# Refining an antibody against a Rhodobacterales phasin, one substitution at a time

The target is the Phasin protein from Rhodobacterales, and the binder is an antibody Fv, a heavy-chain and a light-chain variable domain, with each chain numbered sequentially from its first residue.

Target sequence: MSDLELFTKAMHGAAELVDRYGEEFLPAFIAMEEQVRIAQQQSTAMSRALATAKEMAAKSRRSKSYQR

Starting antibody: VH: QVQLQESGPGLVKPSETLSLTCTVSGGSISSDTDAWGWIRQPPGKGLEWIGSIFSWGFTRYNPSLKSRVTISVDTSKNQFSLKMNSMTAADTAVYYCAREGELKDKSSGKYVDMAFDYWGQGTLVTVSS VL: QSALTQPPSVSGAPGQRVAISCTGSSANIGAGKDVHWYQQLPRTAPKLLIYGGSNRPSGVPDRFSGSQSGTSASLVITGLQPEDEADYFCQSYDPSLSALVFGTGTKVTVL

Computed backbone of the complex, before any changes:
């Protein structure tokens, strides 16, 4: 199970605890909500970095080609 | 028919760390809304909650013990554990693991505060030089 | 300084009624937190006896009953039996302490 899947499950569990037992579990929900946000950001980071590198390489090749 | 069983050393030297494990059978730790707790009882005295953990890692600790207690869970082994640092003679007690389970009021069907509905048999931990 | 206070002991003859008080405060029972009761027979682990103030788990005889009101709770045993000789603990949650709290415990003696 990925970190995103684990923390999403935990966030849903914490939400049920808040609904059933009240604000004493709200810190747990907030903490898991933040972990989900971090995991979501990390799950797309590789794709974003690779896309950036591909665009930079394409720009460099065009610049060198144009100077000739 | 959930069953809990404590395991670990019965004798700990002063200043050393207690390490106990609770093995759960007849049920699974993987529920998101049950908690798994440690409670202790000095000989001839009352019960003291140490802390509880959910399967997803969220812990609640008795503030009086929090600085020296760590509770962890390993869902793949269906176990949860207690570590307590800096043991002294005052920490001599029977240590219980227990499930902090969800329960409903029979007449209204509404959830009530969680209770310790299954307990291990307990293990005596003596702190002695 | 216990958050939940119980009498140290109560006694009764077989067949009689005994009651055990659990006195809390506005910070716990009075804040709407449920009281649970545990029976601890000699040299055994505690066992859940009453939960949510008044509910009996399966297998607990109906001579055990509980109630809670205001800042306190009560466990009543009617038709007292020799096997009821045990320690009894109430338990609740105290938001002001951020802690689960057990009562001081009551030894029931059957005469």
């Amino acid at each position: 199970m990925s970190d995103l899947e684990l923390f999403t499950k935990a966030m849903h569990g914490a939400a049920e605890l808040v609904d059933r037992y009240g604000e004493e579990f709200l810190p747990a929900f907030i903490a898991m909500e933040e972990q989900v946000r971090i995991a979501q950001q990390q799950s797309t980071a590789m794709s974003r970095a690779l896309a950036t590198a591909k665009e930079m390489a394409a720009k460099s090749r065009r610049s060198k080609s144009y100077q000739r | 028919q959930v069953q809990l069983q404590e395991s670990g050393p019965g004798l700990v030297k002063p200043s050393e760390t207690l390490s106990l494990t609770c093995t759960v059978s007849g049920g699974s730790i993987s529920s998101d809304t049950d908690a798994w707790g440690w409670i202790r009882q000095p000989p001839g005295k009352g019960l003291e909650w140490i802390g509880s953990i959910f399967s997803w890692g969220f812990t609640r600790y008795n503030p009086s013990l929090k600085s020296r207690v760590t509770i962890s869970v390993d869902t793949s082994k269906n176990q949860f554990s207690l570590k307590m640092n800096s043991m002294t003679a005052a920490d001599t007690a029977v240590y219980y693991c227990a499930r902090e389970g969800e329960l409903k009021d029979k007449s209204s069907g509404k959830y009530v505060d969680m209770a310790f509905d299954y307990w291990g048999q307990g293990t005596l931990v003596t702190v002695s030089s | 300084q216990s958050a939940l206070t119980q009498p140290p002991s109560v006694s009764g003859a077989p067949g009689q009624r005994v009651a055990i008080s659990c006195t809390g405060s506005s910070a716990n029972i009075g804040a709407g937190k449920d009281v649970h009761w545990y029976q601890q027979l000699p040299r055994t682990a505690p066992k859940l006896l009453i939960y949510g103030g008044s509910n009996r788990p399966s297998g607990v005889p109906d001579r055990f009953s509980g109630s809670q009101s205001g800042t306190s709770a009560s466990l009543v045993i009617t038709g007292l039996q020799p096997e009821d000789e045990a320690d009894y603990f109430c338990q609740s949650y105290d938001p002001s302490l951020s802690a689960l709290v057990f009562g001081t415990g009551t030894k029931v003696t059957v005469l």

Every structure and every outcome below is computed: a structure prediction model was run on each variant and its interface scores were compared, so nothing here has been measured in a laboratory.

## Trial 1: heavy-chain F54E

F54 sits in the second CDR loop of the heavy-chain. In the starting design its aromatic ring rests against the target's L17 and F25, both hydrophobic. The substitution puts a negatively charged glutamate in its place.

Versus the working design, which at this point is the starting antibody, F54E is predicted to bind worse. It is not carried forward.

The model does not settle on a placement for the new glutamate, so there are no new contacts to read. The likely reason is a mismatch of polarity: a charged side chain gains little from leucine and phenylalanine, and the greasy contact that F54 supplied is gone.

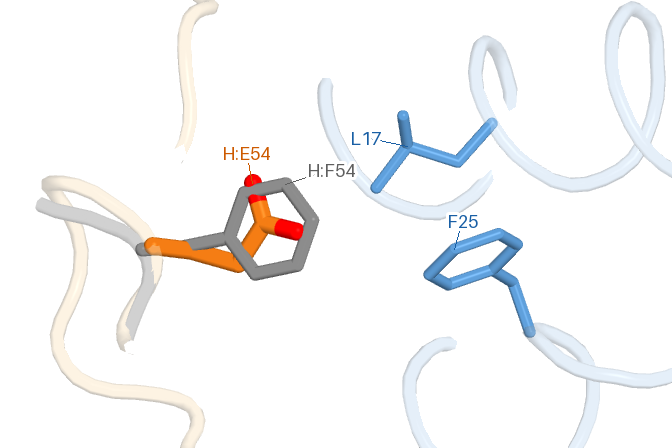
Heavy-chain F54E, with the old side chain in gray, the new one in orange and target residues L17 and F25 in blue, laid onto the earlier design's pose. Throughout, dashed lines are the polar contacts of just the one model drawn; the description keeps to bonds found in a majority of the models.

## Trial 2: heavy-chain Y111R

Y111 lies in the third heavy-chain CDR loop, where it packs against the target's R20. The substitution replaces this neutral aromatic residue with a positively charged arginine.

According to the prediction, Y111R makes the binder worse at holding the target. The working design keeps its tyrosine.

Here too the new side chain has no dependable modelled position. Charge offers a plausible explanation: tyrosine can lie alongside an arginine comfortably, whereas a second arginine brings like charge towards R20.

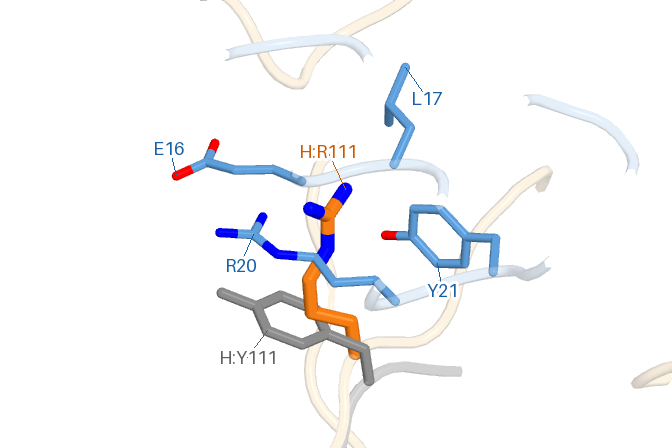
Heavy-chain Y111R laid onto the earlier design's pose, with target residues E16, L17, R20 and Y21 drawn.

## Trial 3: heavy-chain D34L

D34 belongs to the first heavy-chain CDR loop, but it makes no lasting contact with the target. The substitution exchanges a small, negatively charged side chain for a hydrophobic leucine.

From what the model says, D34L likely enhances binding. It becomes part of the working design.

L34 makes no steady contact with the target either, so the interface contacts do not explain the gain. An indirect effect within the antibody is possible, but the prediction does not show one.

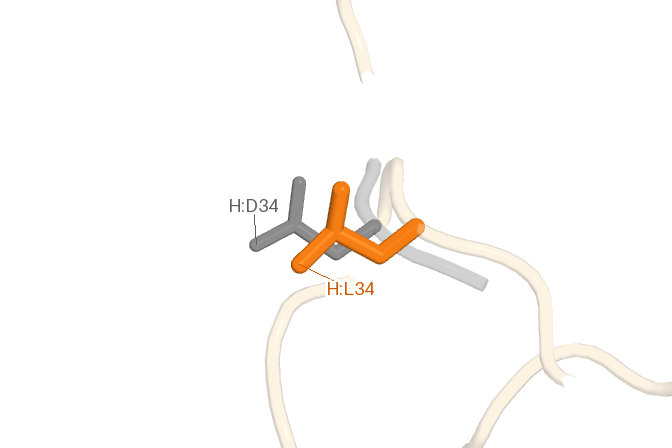
Heavy-chain D34L, where no target residue is close enough to be drawn.

## Trial 4: light-chain Y93F

Y93 is in the third light-chain CDR loop and packs against the target's E24. Changing it to phenylalanine keeps the aromatic ring and removes only the hydroxyl group.

Judged against the working design, Y93F confers essentially no change in predicted binding. The tyrosine stays.

F93 still packs against E24. Around it, light-chain K33 now forms a salt bridge with E24, while heavy-chain D113 brings a like negative charge close to the same residue. The simplest inference is that the ring provides most of what this position offers, and that the hydroxyl adds little.

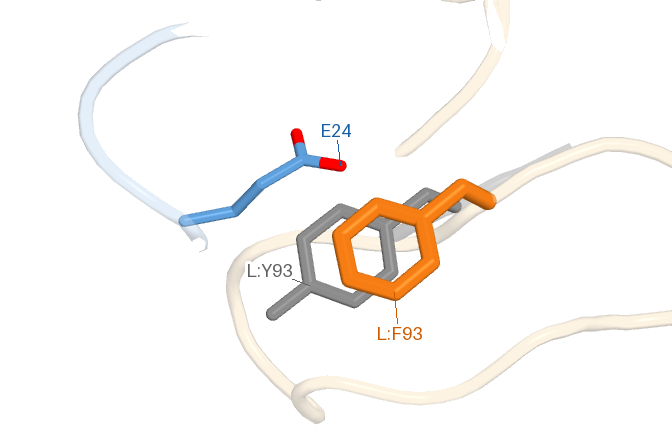
Light-chain Y93F beside target residue E24.

## Trial 5: heavy-chain F58W

F58 sits in the second heavy-chain CDR loop, packed against the target's P27 and A28. The substitution swaps one aromatic residue for a larger one, tryptophan.

Effect on affinity, F58W: beneficial, by the model's prediction. The tryptophan joins D34L in the working design.

W58 keeps the contacts with P27 and A28 and also reaches A31. Proline and alanine have small side chains, so a broader aromatic surface probably covers more of this patch than phenylalanine can.

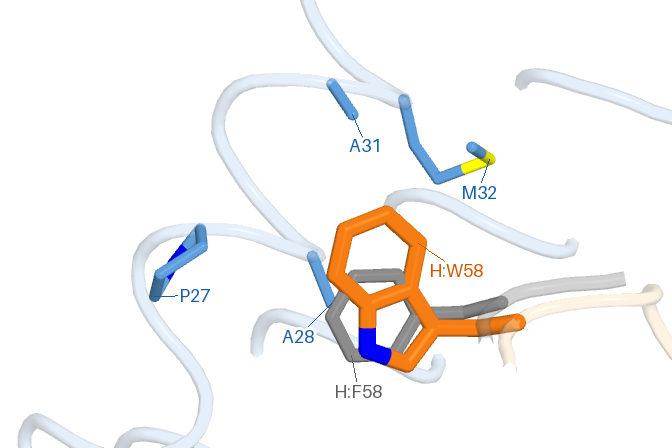
Heavy-chain F58W, with target residues P27, A28, A31 and M32 drawn.

## Trial 6: heavy-chain K110P

K110 is in the third heavy-chain CDR loop, next to Y111. It has no steady contact of its own with the target. The substitution replaces a long, flexible, charged side chain with proline.

Versus the working design, K110P is predicted to bind far worse. K110 is retained.

The model gives no reliable placement for P110. Since K110 was not touching the target, a lost contact cannot account for the drop. Proline restricts the backbone, so it may disturb the shape of a loop whose other residues do the gripping.

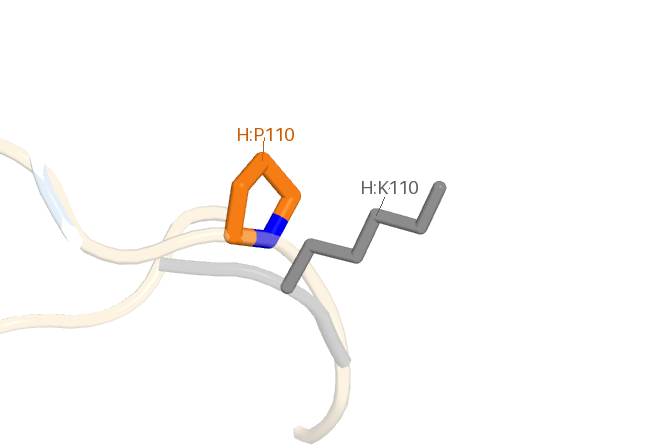
Heavy-chain K110P, where no target residue is close enough to be drawn.

## Trial 7: heavy-chain D113S

D113, also in the third heavy-chain CDR loop, makes only marginal contact with the target's Y21. Serine is smaller and carries no charge.

According to the prediction, D113S makes the binder much worse at holding the target. The aspartate remains.

The contacts themselves look mixed. S113 packs against Y21, and heavy-chain Y111 now does so as well, but heavy-chain M114 loses its own packing on that residue. This rearrangement does not explain so large a loss. The trial is a useful warning that a residue with little direct contact can still matter a great deal to the prediction.

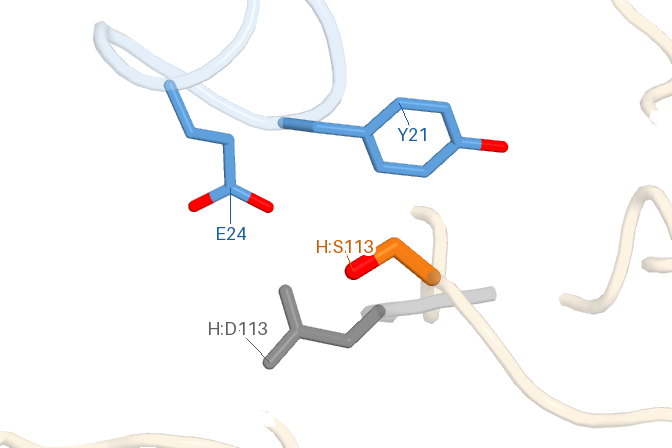
Heavy-chain D113S, with target residues Y21 and E24 drawn.

## Trial 8: light-chain Y93R

This trial returns to light-chain position 93, where the working design still has the tyrosine that packs against E24. The substitution introduces a long, positively charged arginine.

From what the model says, Y93R likely enhances binding. It is carried forward, alongside D34L and F58W.

R93 forms a salt bridge with E24, and its side chain hydrogen-bonds to the backbone of Y21. Light-chain S98 also gains a hydrogen bond to E24. Opposite charge is the natural explanation: arginine can pair with the glutamate, where tyrosine could only pack against it.

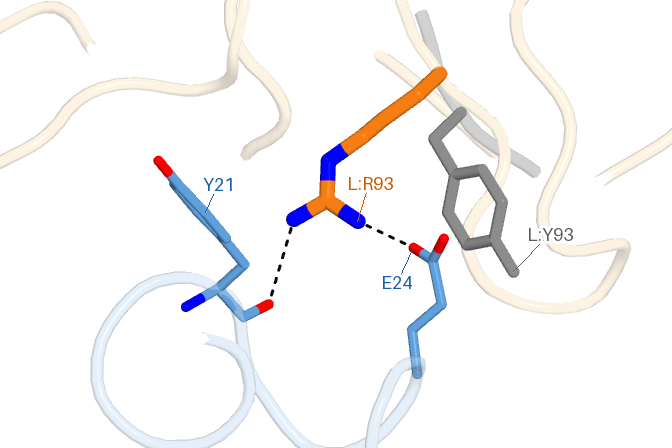
Light-chain Y93R, with target residues Y21 and E24 drawn.

## Trial 9: light-chain R93H

The newly placed R93 is now tested against histidine, which is shorter and aromatic. At stake are the salt bridge with E24 and the hydrogen bond to the backbone of Y21.

Judged against the working design, R93H confers roughly no change in predicted binding. The arginine stays in place.

H93 makes only slight contact with E24, and both of the arginine's polar interactions disappear. The contacts therefore don't explain why the outcome holds level. The result tempers the previous lesson: the arginine's salt bridge is a reasonable feature, but it does not appear indispensable.

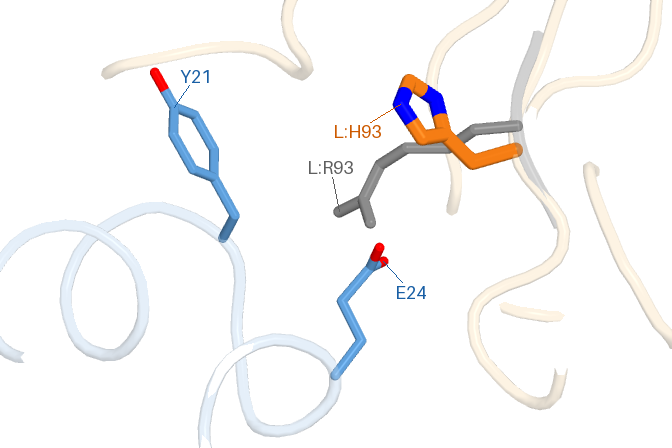
Light-chain R93H, with target residues Y21 and E24 drawn.

## Trial 10: heavy-chain D32W

D32 lies in the first heavy-chain CDR loop. It packs against the target's K9 and forms a salt bridge with it. The substitution replaces this compact negative charge with a large, neutral aromatic group.

Effect on affinity, D32W: detrimental, the model predicts. D32 is kept.

W32 no longer engages K9 and makes only a light contact with G13. The loss of a charge partner for the lysine is the likeliest reason, and the tryptophan's extra bulk finds little to rest on in exchange.

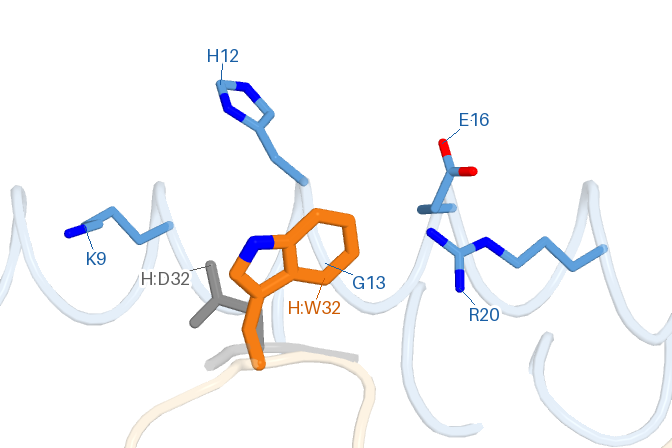
Heavy-chain D32W, with target residues K9, H12, G13, E16 and R20 drawn.

## Trial 11: heavy-chain V112T

V112 sits in the third heavy-chain CDR loop and only grazes the target's Y21. Threonine has a similar size and shape, but adds a hydroxyl group.

Versus the working design, V112T is predicted to bind about equally well. The valine remains.

T112 grazes Y21 in much the same way. A modest change in polarity at a spot with so little contact would be expected to have little effect.

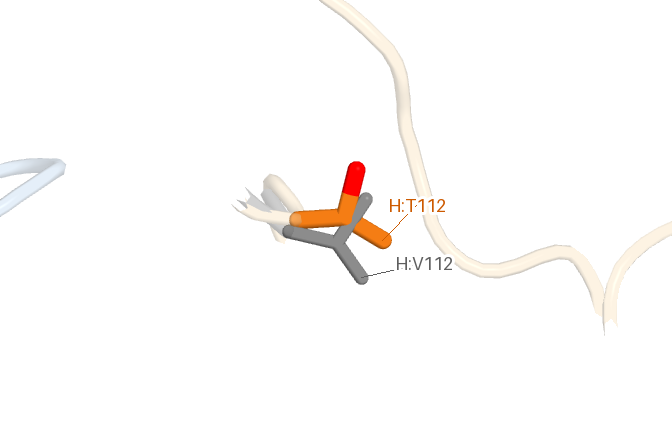
Heavy-chain V112T, where no target residue is close enough to be drawn.

## Trial 12: heavy-chain E102K

E102 is in the third heavy-chain CDR loop and forms a salt bridge with the target's R20. The substitution reverses its charge, from negative to positive.

According to the prediction, E102K makes the binder far worse at holding the target. The glutamate stays.

K102 sits close to R20, positive beside positive. Other contacts disappear too: heavy-chain D32 loses its packing and salt bridge with K9, and heavy-chain Y111 loses a hydrogen bond to R20. Turning an attraction into a repulsion is the probable cause.

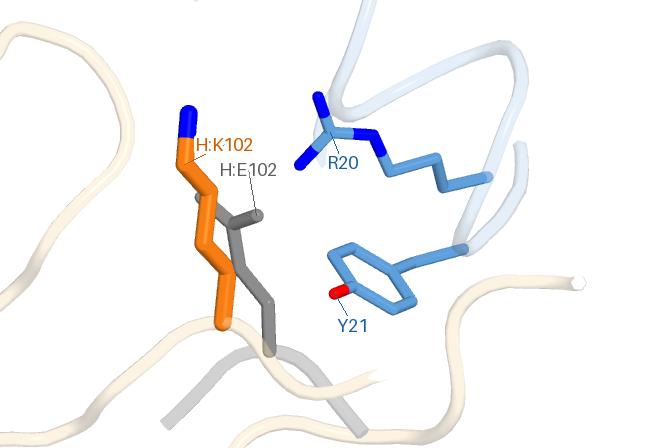
Heavy-chain E102K, with target residues R20 and Y21 drawn.

## Trial 13: heavy-chain W58I

W58, gained earlier in the second heavy-chain CDR loop, packs against P27 and A28 in the working design. Isoleucine is also hydrophobic, but it is smaller and has no aromatic ring.

From what the model says, W58I likely diminishes binding, and by a large margin. The tryptophan is retained.

I58 packs against A28 and M32, and the contact with P27 is lost. Hydrophobic character alone seems insufficient here; the broad aromatic surface is probably what counts.

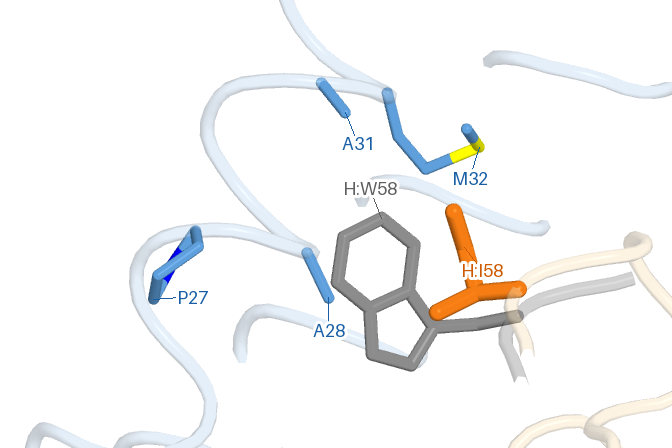
Heavy-chain W58I, with target residues P27, A28, A31 and M32 drawn.

## Trial 14: heavy-chain E102R

Position 102 of the heavy-chain is tried again, with E102 still paired to R20. Arginine also reverses the charge, using a different positively charged group from lysine's.

Judged against the working design, E102R confers greatly diminished predicted binding. E102 remains.

The model finds no trustworthy position for R102. The outcome matches that of lysine, which suggests that positive charge facing R20 is the problem, whichever residue carries it.

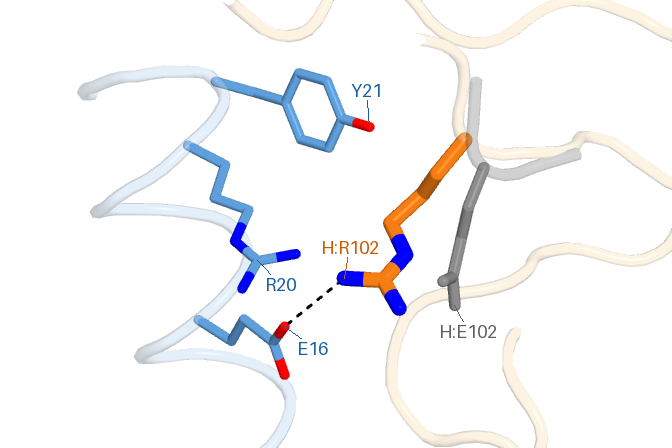
Heavy-chain E102R, with target residues E16, R20 and Y21 drawn.

## Trial 15: heavy-chain W58L

The last substitution returns to W58 and its packing on P27 and A28. Leucine, like isoleucine, is hydrophobic but lacks an aromatic ring.

Effect on affinity, W58L: strongly detrimental, as predicted. The tryptophan stays.

L58 packs against F25 and A28, but not P27. Nearby, heavy-chain W56 loses its packing on M32 and heavy-chain R60 loses its packing on F25. As with isoleucine, the smaller side chain probably cannot replace the tryptophan's surface.

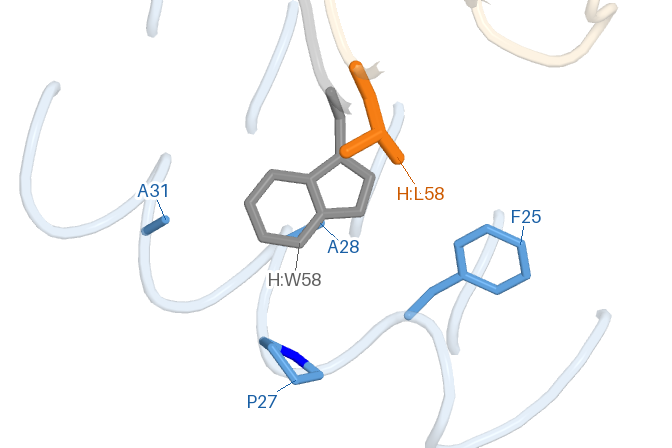
Heavy-chain W58L, with target residues F25, P27, A28 and A31 drawn.

## The final design

The best design overall carries heavy-chain D34L, heavy-chain F58W and light-chain Y93R. It is predicted to bind far better than the starting antibody, with moderate confidence in the modelled interface.

Final antibody: VH: QVQLQESGPGLVKPSETLSLTCTVSGGSISSDTLAWGWIRQPPGKGLEWIGSIFSWGWTRYNPSLKSRVTISVDTSKNQFSLKMNSMTAADTAVYYCAREGELKDKSSGKYVDMAFDYWGQGTLVTVSS VL: QSALTQPPSVSGAPGQRVAISCTGSSANIGAGKDVHWYQQLPRTAPKLLIYGGSNRPSGVPDRFSGSQSGTSASLVITGLQPEDEADYFCQSRDPSLSALVFGTGTKVTVL

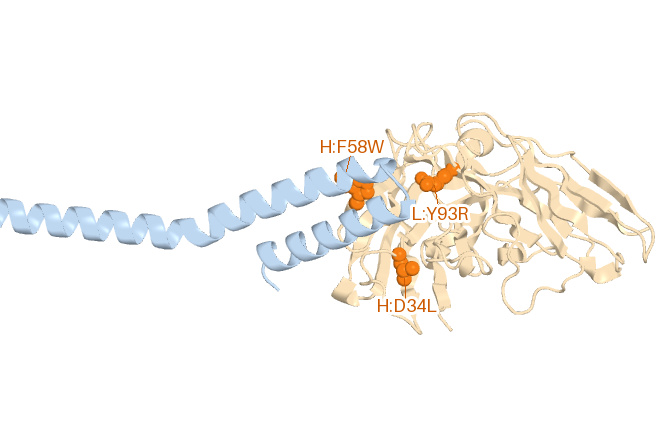
The whole final complex, with the target in pale blue, the binder in pale orange and the side chains that differ from the start shown as orange spheres.

## What this target wants from a binder

The predictions favor a binder that matches the two characters of this helical surface. Its hydrophobic side calls for broad, greasy side chains from the second heavy-chain CDR loop. F54 covers L17 and F25, and a negative charge there is disfavored. At position 58, tryptophan is preferred over phenylalanine, while isoleucine and leucine fall far behind. W56 packs across A10, A14, L17, A28 and M32, though it was never varied.

The charged side calls for complementary charge. D32 suits K9, and E102 suits R20; positive residues at 102 are strongly disfavored. Y111 also works beside R20, where arginine fares worse. Near E24, arginine at light-chain position 93 is favored over tyrosine, but histidine scores about as well as arginine, so that position looks adaptable.

Finally, contacts are not the whole story. K110 and D113 touch the target little or not at all, yet proline at the first and serine at the second are predicted to be very costly, while D34L helps without touching the target. The third heavy-chain CDR loop deserves particular caution, even where it seems idle.